Scientist: How can a small protein cover a patch of exposed strands that mixes greasy side chains with arginines and backbone groups that need hydrogen bonds? That is the problem posed by the DUF6314 domain-containing protein from an Armatimonadota bacterium.

The target sequence is: MKITEPDALWNALERVRALSFVAESDTRTGWCGAGAGLVAVSGTADTLVFAETGTWRTVAGAELGFRNTYRWTRLAHSLRLDHLRFGESEPVYLFDLAAHGNGVWESVTAHQCRDDEYAARLHHENGIIHLLWTVSGANKSERIAYVYS

The starting minibinder, 66 residues long, is: SYFFNLLFYLYPLGDSIGNLNDENLEIFIELVEDQIEFYEEEGFKEDAKAMSEVLKKAREEKRRRQ

Co-folded model of the target and the binder:
């Protein structure tokens, strides 16, 4: 074995510098669109903080800036994902991602927020990370397809 | 949608309102109204204030076109 899947994904996460995404919904909303930006990665051997900034062009054609901060924590058999909406001292736990083989990782449990559930599926191949966020609610199904590179 | 508001902090960039056609201006106004509601509910007062200025400009442009 040249390198384990957890080691390969972690190495790829450490090297991320850019983000692009497409956002879609089963209902056409103003939030659908596409964005791109930069990722500043910092951290230690077992944690990485992704500081994401960029621009998002909505389906209406307007541009908005975005910023976002995630924390990835490497665990023995999984990756933990937190959102740092309130800073590093008050992380918002989202879920753990577990390996499913062939570079695929999936959220172990969905994150519940209000009436919606958030889940994620990650596919890592050759240093490129595709991360699909999905949201399921009573009246909606929404997706954001990220590419980290 | 609440989905984007949970995951992303959005903020206005530049002034592109005048370039929107009538249909897209309406869609943009609705998007900005939704974002302001989220920021107010979550206590992000500075973000809500900034987006409220964008909303004001968008509504003024809509009135000008009429």
């Amino acid at each position: 074995m040249k390198i384990t899947e957890p080691d390969a994904l972690w190495n790829a996460l450490e090297r991320v510098r850019a983000l692009s995404f497409v956002a879609e919904s089963d209902t056409r909303t103003g939030w659908c669109g596409a964005g791109a930006g930069l990722v500043a990665v910092s951290g230690t051997a077992d944690t990485l903080v992704f500081a994401e900034t960029g621009t998002w062009r909505t389906v209406a054609g307007a541009e908005l800036g975005f910023r976002n901060t995630y924390r990835w924590t490497r665990l023995a058999h999984s990756l933990r994902l937190d959102h740092l909406r309130f800073g590093e001292s008050e992380p918002v736990y989202l879920f753990d991602l577990a390996a499913h083989g062939n570079g695929v990782w999936e959220s172990v449990t969905a994150h519940q927020c209000r009436d919606d559930e958030y889940a994620a599926r990650l596919h890592h191949e050759n240093g490129i990370i595709h991360l699909l966020w999905t949201v399921s609610g009573a009246n909606k199904s929404e997706r954001i397809a990220y590419v980290y590179s | 949608s609440y989905f984007f508001n949970l995951l992303f902090y959005l903020y206005p960039l530049g002034d592109s309102i005048g370039n929107l056609n009538d249909e897209n201006l309406e869609i943009f106004i609705e998007l900005v109204e939704d974002q302001i509601e989220f920021y107010e509910e979550e206590g992000f007062k500075e973000d809500a204030k900034a987006m409220s200025e964008v909303l004001k400009k968008a509504r003024e442009e809509k009135r000008r076109r009429q």

Colleague: All structures and binding outcomes here are computed, with no experimental measurement behind them. Each design is built on and compared with the best so far, the reference. Residues belong to the binder unless marked as the target's.

Scientist: What does tryptophan in place of Phe3 do in the first helix?

Colleague: Predicted affinity is essentially unchanged, so the reference stays. The larger ring still lies against target Tyr118, Trp133, Val135 and Ile144. A backbone hydrogen bond to target Tyr118 appears, while packing on target Glu142 and Arg143 disappears, perhaps an even trade.

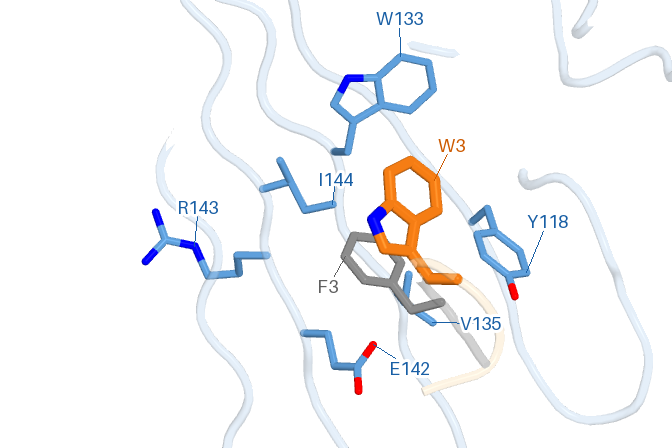
Tryptophan in place of Phe3 near target Tyr118 and Trp133, with the old side chain gray, the new orange and target residues blue. These views use one predicted model apiece and draw its polar contacts as dashes; some don't hold up in repeat predictions, and the text doesn't count them.

Scientist: And serine in place of Leu31 in the second helix, with tryptophan in place of Asp47 in the third?

Colleague: This is a far better predicted binder and becomes the reference. Ser31 keeps leucine's contact with target Trp31 and adds a hydrogen bond to the backbone of target Thr29. Asp47 has no steady partner, whereas Trp47 rests on target Arg85, whose flat, charged group can suit an aromatic ring. Either mutation could be responsible.

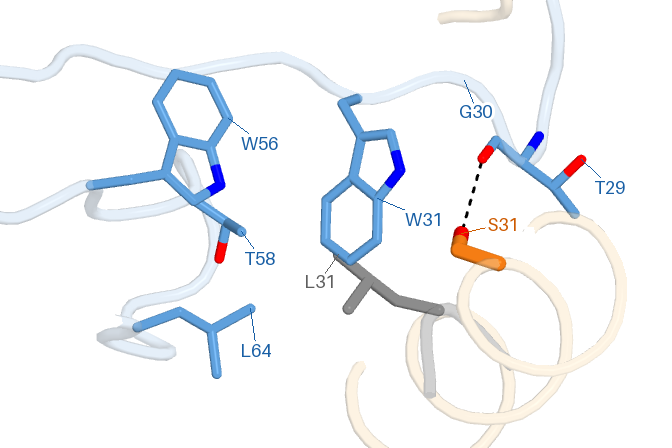
Serine in place of Leu31, with target Thr29 and Trp31.

Scientist: What about arginine in place of Tyr9 in the strand, plus asparagine in place of Asp34 in the second helix?

Colleague: The design comes out far behind in the prediction, with no reliable placement on the target. In the reference, Tyr9 pairs backbones with target Arg67 and packs against it, while Asp34 hydrogen-bonds to target Thr29. Repulsion between arginines is one possible cause.

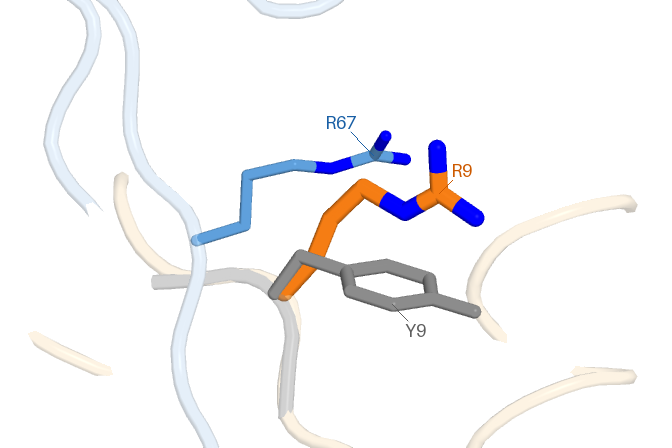
Arginine in place of Tyr9, with target Arg67.

Scientist: How does alanine in place of the strand's Leu10 fare, with aspartate in place of Glu42 in the second helix?

Colleague: Predicted affinity decreases. Leucine packs against target Leu64 and Phe66, but alanine only grazes the surface. Asp42 preserves the salt bridge to target Arg114, making lost hydrophobic packing the likelier explanation.

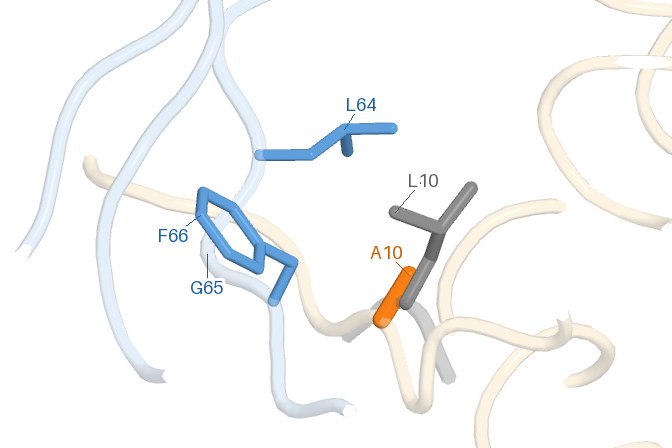
Alanine in place of Leu10, with target Leu64, Gly65 and Phe66.

Scientist: Suppose we have tryptophan in place of both Phe4, in the first helix, and Ser16, in a loop?

Colleague: The predicted effect is strongly negative, and the binder shifts. Position 4 keeps target Trp31 but loses target Phe21 and Trp56. Position 16 gives up its hydrogen bond to the backbone of target Glu63 and settles around target Leu38 and Thr55. The added bulk may not fit the original arrangement.

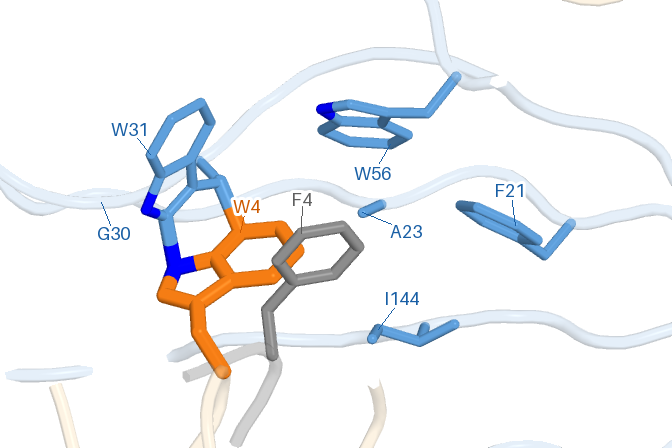
Tryptophan in place of Phe4, with target Phe21, Trp31 and Trp56.

Scientist: And glutamate in place of Ser16, with tyrosine in place of Phe44 in another loop?

Colleague: That is expected to be a much weaker binder, and its position is uncertain. Glutamate removes serine's hydroxyl and may repel target Glu63. Tyrosine adds a hydroxyl to a ring that sits against target Arg85 and Phe86. Their effects cannot be separated.

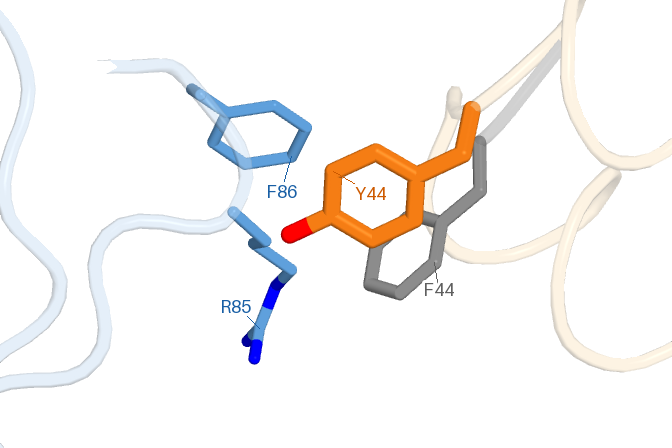
Tyrosine in place of Phe44, overlaid on the earlier pose, with target Arg85 and Phe86.

Scientist: What about methionine in place of Phe44?

Colleague: Predicted affinity increases, and Met44 joins the reference. It touches the same target residues, Arg85 and Phe86, where a flexible chain may fit more comfortably. Elsewhere, Ile27 gains contact with target Arg28 and Leu7 a backbone hydrogen bond to target Asn68, though Asp34 loses its bond to target Thr29.

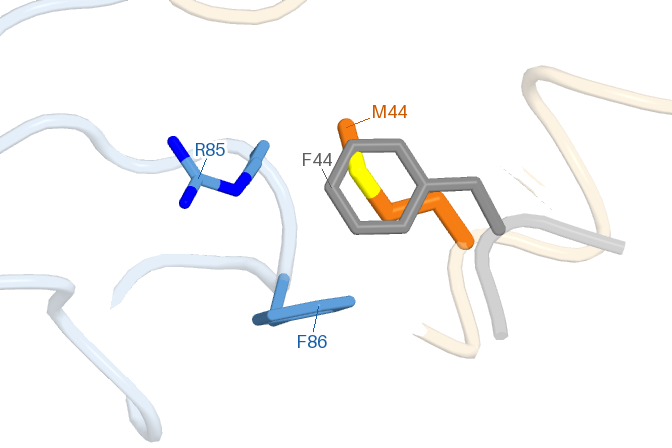
Methionine in place of Phe44, with target Arg85 and Phe86.

Scientist: What follows from lysine in place of Phe3 and aspartate in place of Trp47?

Colleague: A far poorer predicted binder, sitting differently on the target. Phe3's packing on target Val135 and Ile144 is lost, as is Trp47's on target Arg85. Neither charged replacement finds a steady partner, even though aspartate could in principle pair with arginine.

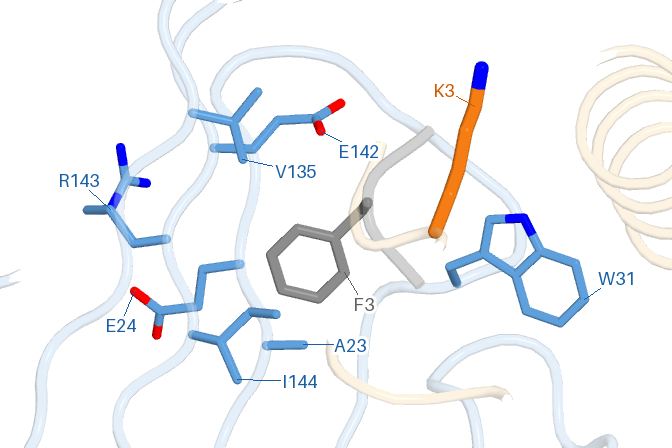
Lysine in place of Phe3, with target Val135 and Ile144.

Scientist: In the second helix, what about glutamate in place of Ile27 and alanine in place of Glu42?

Colleague: The pair comes out behind in the prediction. Isoleucine lies against target Arg28 and Thr29, while glutamate merely brushes that arginine despite its opposite charge. Alanine also removes a salt bridge to target Arg114.

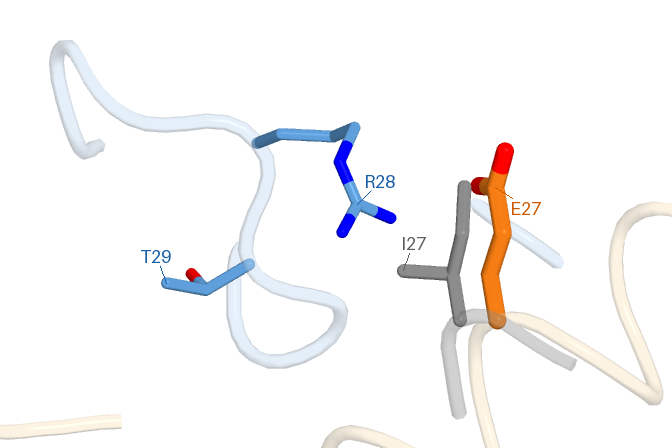
Glutamate in place of Ile27, with target Arg28 and Thr29.

Scientist: And glutamine in place of the strand's Tyr11, with phenylalanine in place of Glu30 in the second helix?

Colleague: Predicted affinity decreases sharply, leaving no trustworthy arrangement. In the reference, Tyr11 pairs backbones with target Gly65 and packs on target Phe66, and Glu30 forms a salt bridge with target Arg28. Losing the ring, the charge or both could matter.

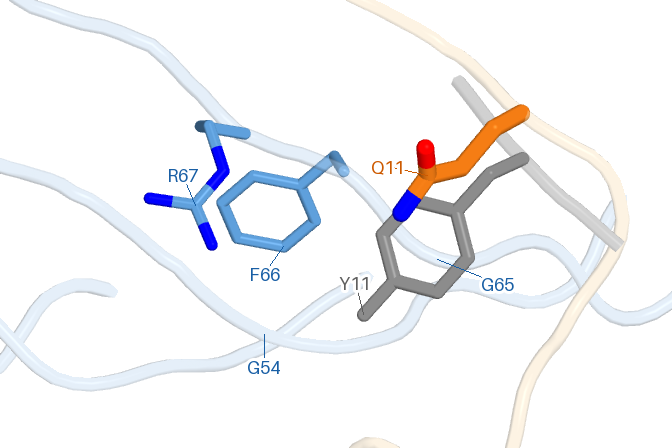
Glutamine in place of Tyr11, with target Gly65 and Phe66.

Scientist: What does isoleucine in place of Ser1 do at the chain's tip?

Colleague: The predicted effect is neutral, so Ser1 stays. Serine only skims the target, whereas Ile1 makes a backbone hydrogen bond to target Lys140. Losses elsewhere, including Met51's contact with target Trp31, may offset that.

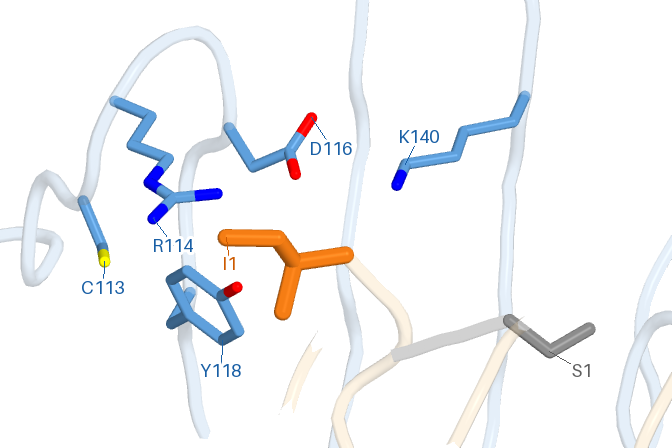
Isoleucine in place of Ser1 near target Lys140, with the old binder overlaid on the new pose.

Scientist: How about valine in place of Tyr11, with aspartate in place of Glu41 in the second helix?

Colleague: This is a much poorer predicted binder that cannot be placed with confidence. Valine suits strands but lacks tyrosine's broad face, and aspartate may be too short to keep Glu41's salt bridge to target Arg114. Neither explanation is isolated.

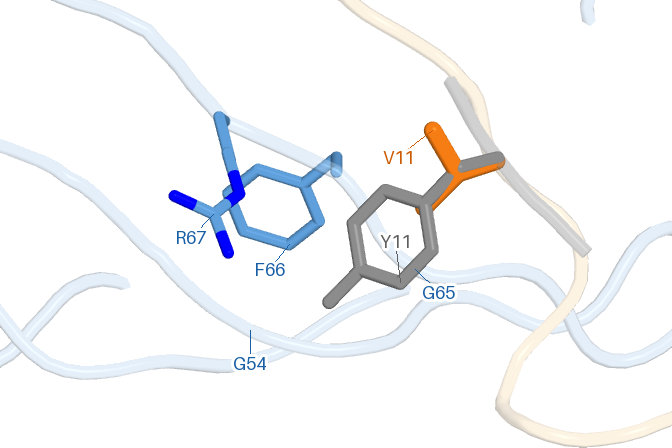
Valine in place of Tyr11, with target Gly65 and Phe66.

Scientist: And arginine in place of Ser16 alone?

Colleague: It comes out far behind in the prediction, again without a dependable pose. Serine nestles against target Ala62 and bonds to the backbone of target Glu63. The tryptophan and glutamate designs also fit the inference that this spot needs a small hydrogen-bonding side chain.

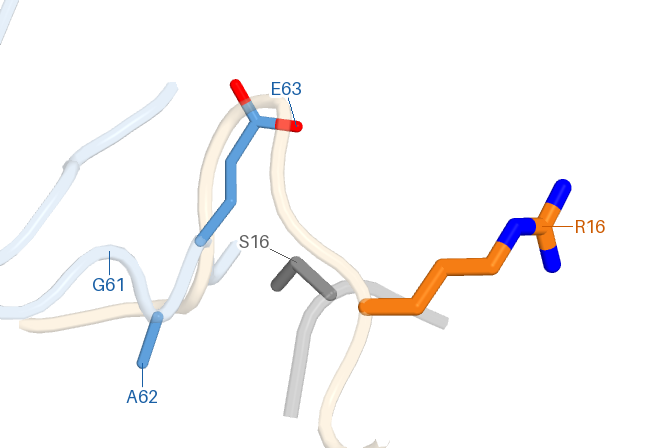
Arginine in place of Ser16, overlaid on the earlier pose, with target Ala62 and Glu63.

Scientist: What about leucine in place of Asn5 in the first helix, and lysine in place of the loop residue Gly18?

Colleague: The predicted effect is positive, and both enter the reference. Neither position has a steady target contact before or after. Asp34 regains its bond to target Thr29, while Leu7 loses its bond to target Asn68 and its packing on target Trp133. The contacts do not explain the gain.

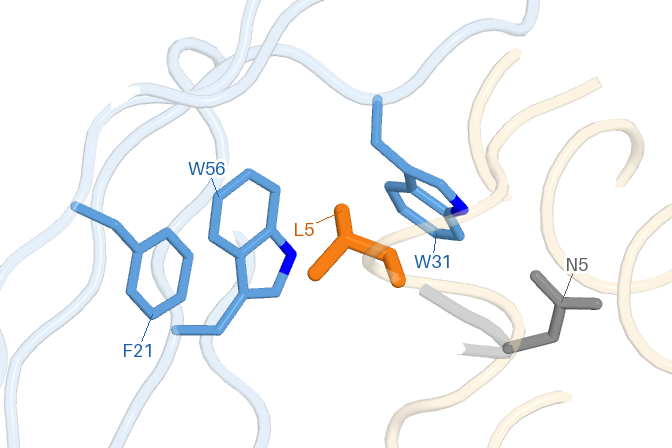
Leucine in place of Asn5, with target Phe21, Trp31 and Trp56 and the old binder overlaid on the new pose.

Scientist: And methionine in place of Leu20, in the loop before the second helix?

Colleague: It is expected to be a far weaker binder. Both side chains lie against target Ala60, Gly61 and Ala62, so local contacts offer no reason. The effect may be indirect, since Ser31, Met51 and Val54 lose packing on target Thr29, Trp31 and Leu64, respectively.

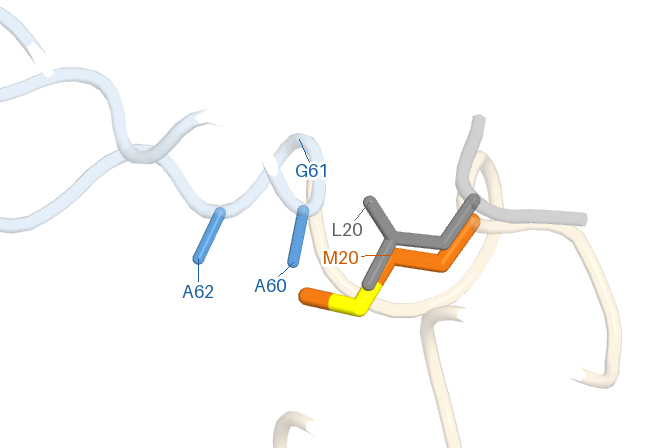
Methionine in place of Leu20, with target Ala60, Gly61 and Ala62.

Scientist: What happens with leucine in place of Phe3 and alanine in place of Phe4?

Colleague: The design comes out about level in the prediction and is not kept. In this reference, Phe3 only grazes target Glu142, while Phe4 covers target Val135, Arg143 and Ile144. Ala4 retains target Ile144, Leu5 joins it there, and Leu3 makes a backbone hydrogen bond to target Glu142, possibly compensating for the rings.

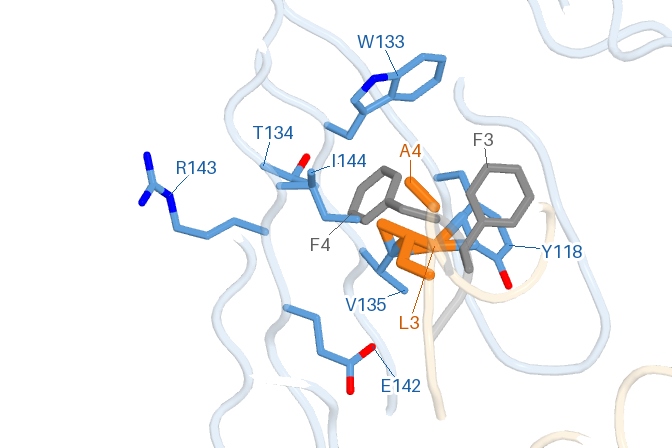
Leucine in place of Phe3 and alanine in place of Phe4, with target Val135, Glu142 and Ile144.

Scientist: And methionine in place of Phe3, with phenylalanine in place of Val54 in the third helix?

Colleague: The predicted effect is negative. Met3 reaches target Tyr118, and Phe54 keeps valine's contact with target Leu64. However, Phe38 leaves target Cys113 and Arg114, and Met51 leaves target Trp31, which may outweigh the new packing.

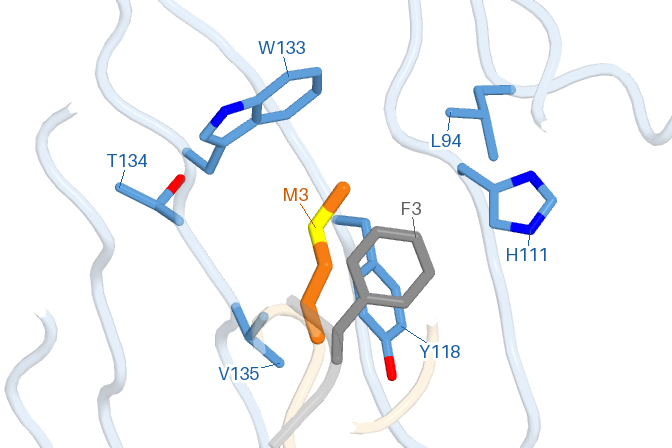
Methionine in place of Phe3, with target Tyr118 and Trp133.

Scientist: What about tyrosine in place of Phe4 and phenylalanine in place of Leu7, both in the first helix?

Colleague: Predicted affinity decreases greatly. Tyr4 holds no steady contact, giving up phenylalanine's patch around target Ile144. Position 7 keeps target His83 but trades target Arg85 for target Leu94, and the links from Glu30 to target Arg28 and Ser31 to target Thr29 break. The larger side chains may disturb the wider fit.

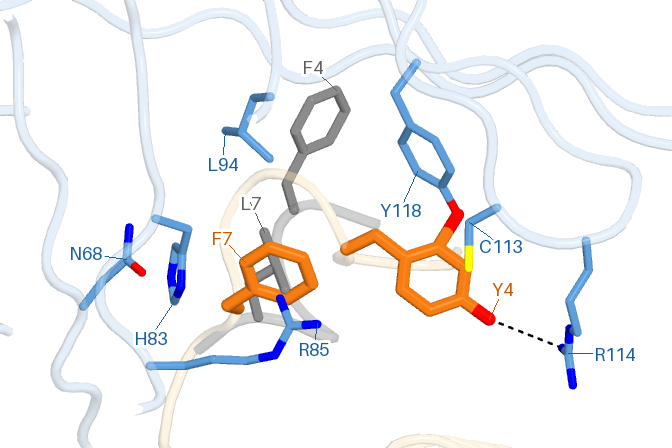
Tyrosine in place of Phe4 and phenylalanine in place of Leu7, with target His83, Arg85 and Leu94 and the old binder overlaid on the new pose.

Scientist: Which design is best overall?

Colleague: The one carrying Leu5, Lys18, Ser31, Met44 and Trp47. It is a far better predicted binder than the start, with a confidently modelled interface.

Its sequence is: SYFFLLLFYLYPLGDSIKNLNDENLEIFIESVEDQIEFYEEEGMKEWAKAMSEVLKKAREEKRRRQ

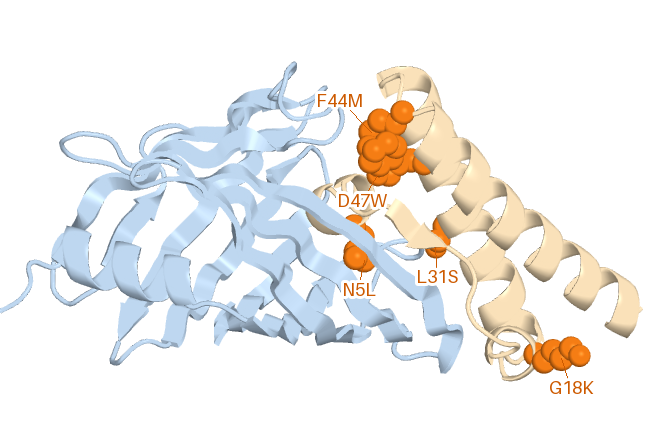
The final complex, with the target pale blue, the binder pale orange and side chains that differ from the start as orange spheres.

Scientist: So what does this target want from a binder?

Colleague: The predictions favor a short strand whose Tyr9 and Tyr11 pair backbones with target Arg67 and Gly65, while hydrophobic Phe8 and Leu10 cover target Phe66. Beside target Ala62, they favor a small hydrogen-bonding serine at 16 and leucine at 20. Around target Arg28, Thr29 and Trp31, the preferred design combines nonpolar Ile27 and Met51 with polar Ser31. Target arginines accept both charge and packing: Glu30 and Glu41 pair with target Arg28 and Arg114, while flexible Met44 and aromatic Trp47 lie against target Arg85.

The predictions argue against arginine at 16 and methionine at 20. Less certainly, because those mutations come in pairs, they discourage other large residues at 16, replacing the strand's tyrosines, trimming Leu10, enlarging Phe4 or changing the salt-bridging glutamates. The binder's first few residues tolerate some change, but a new contact there does not by itself make a better predicted binder.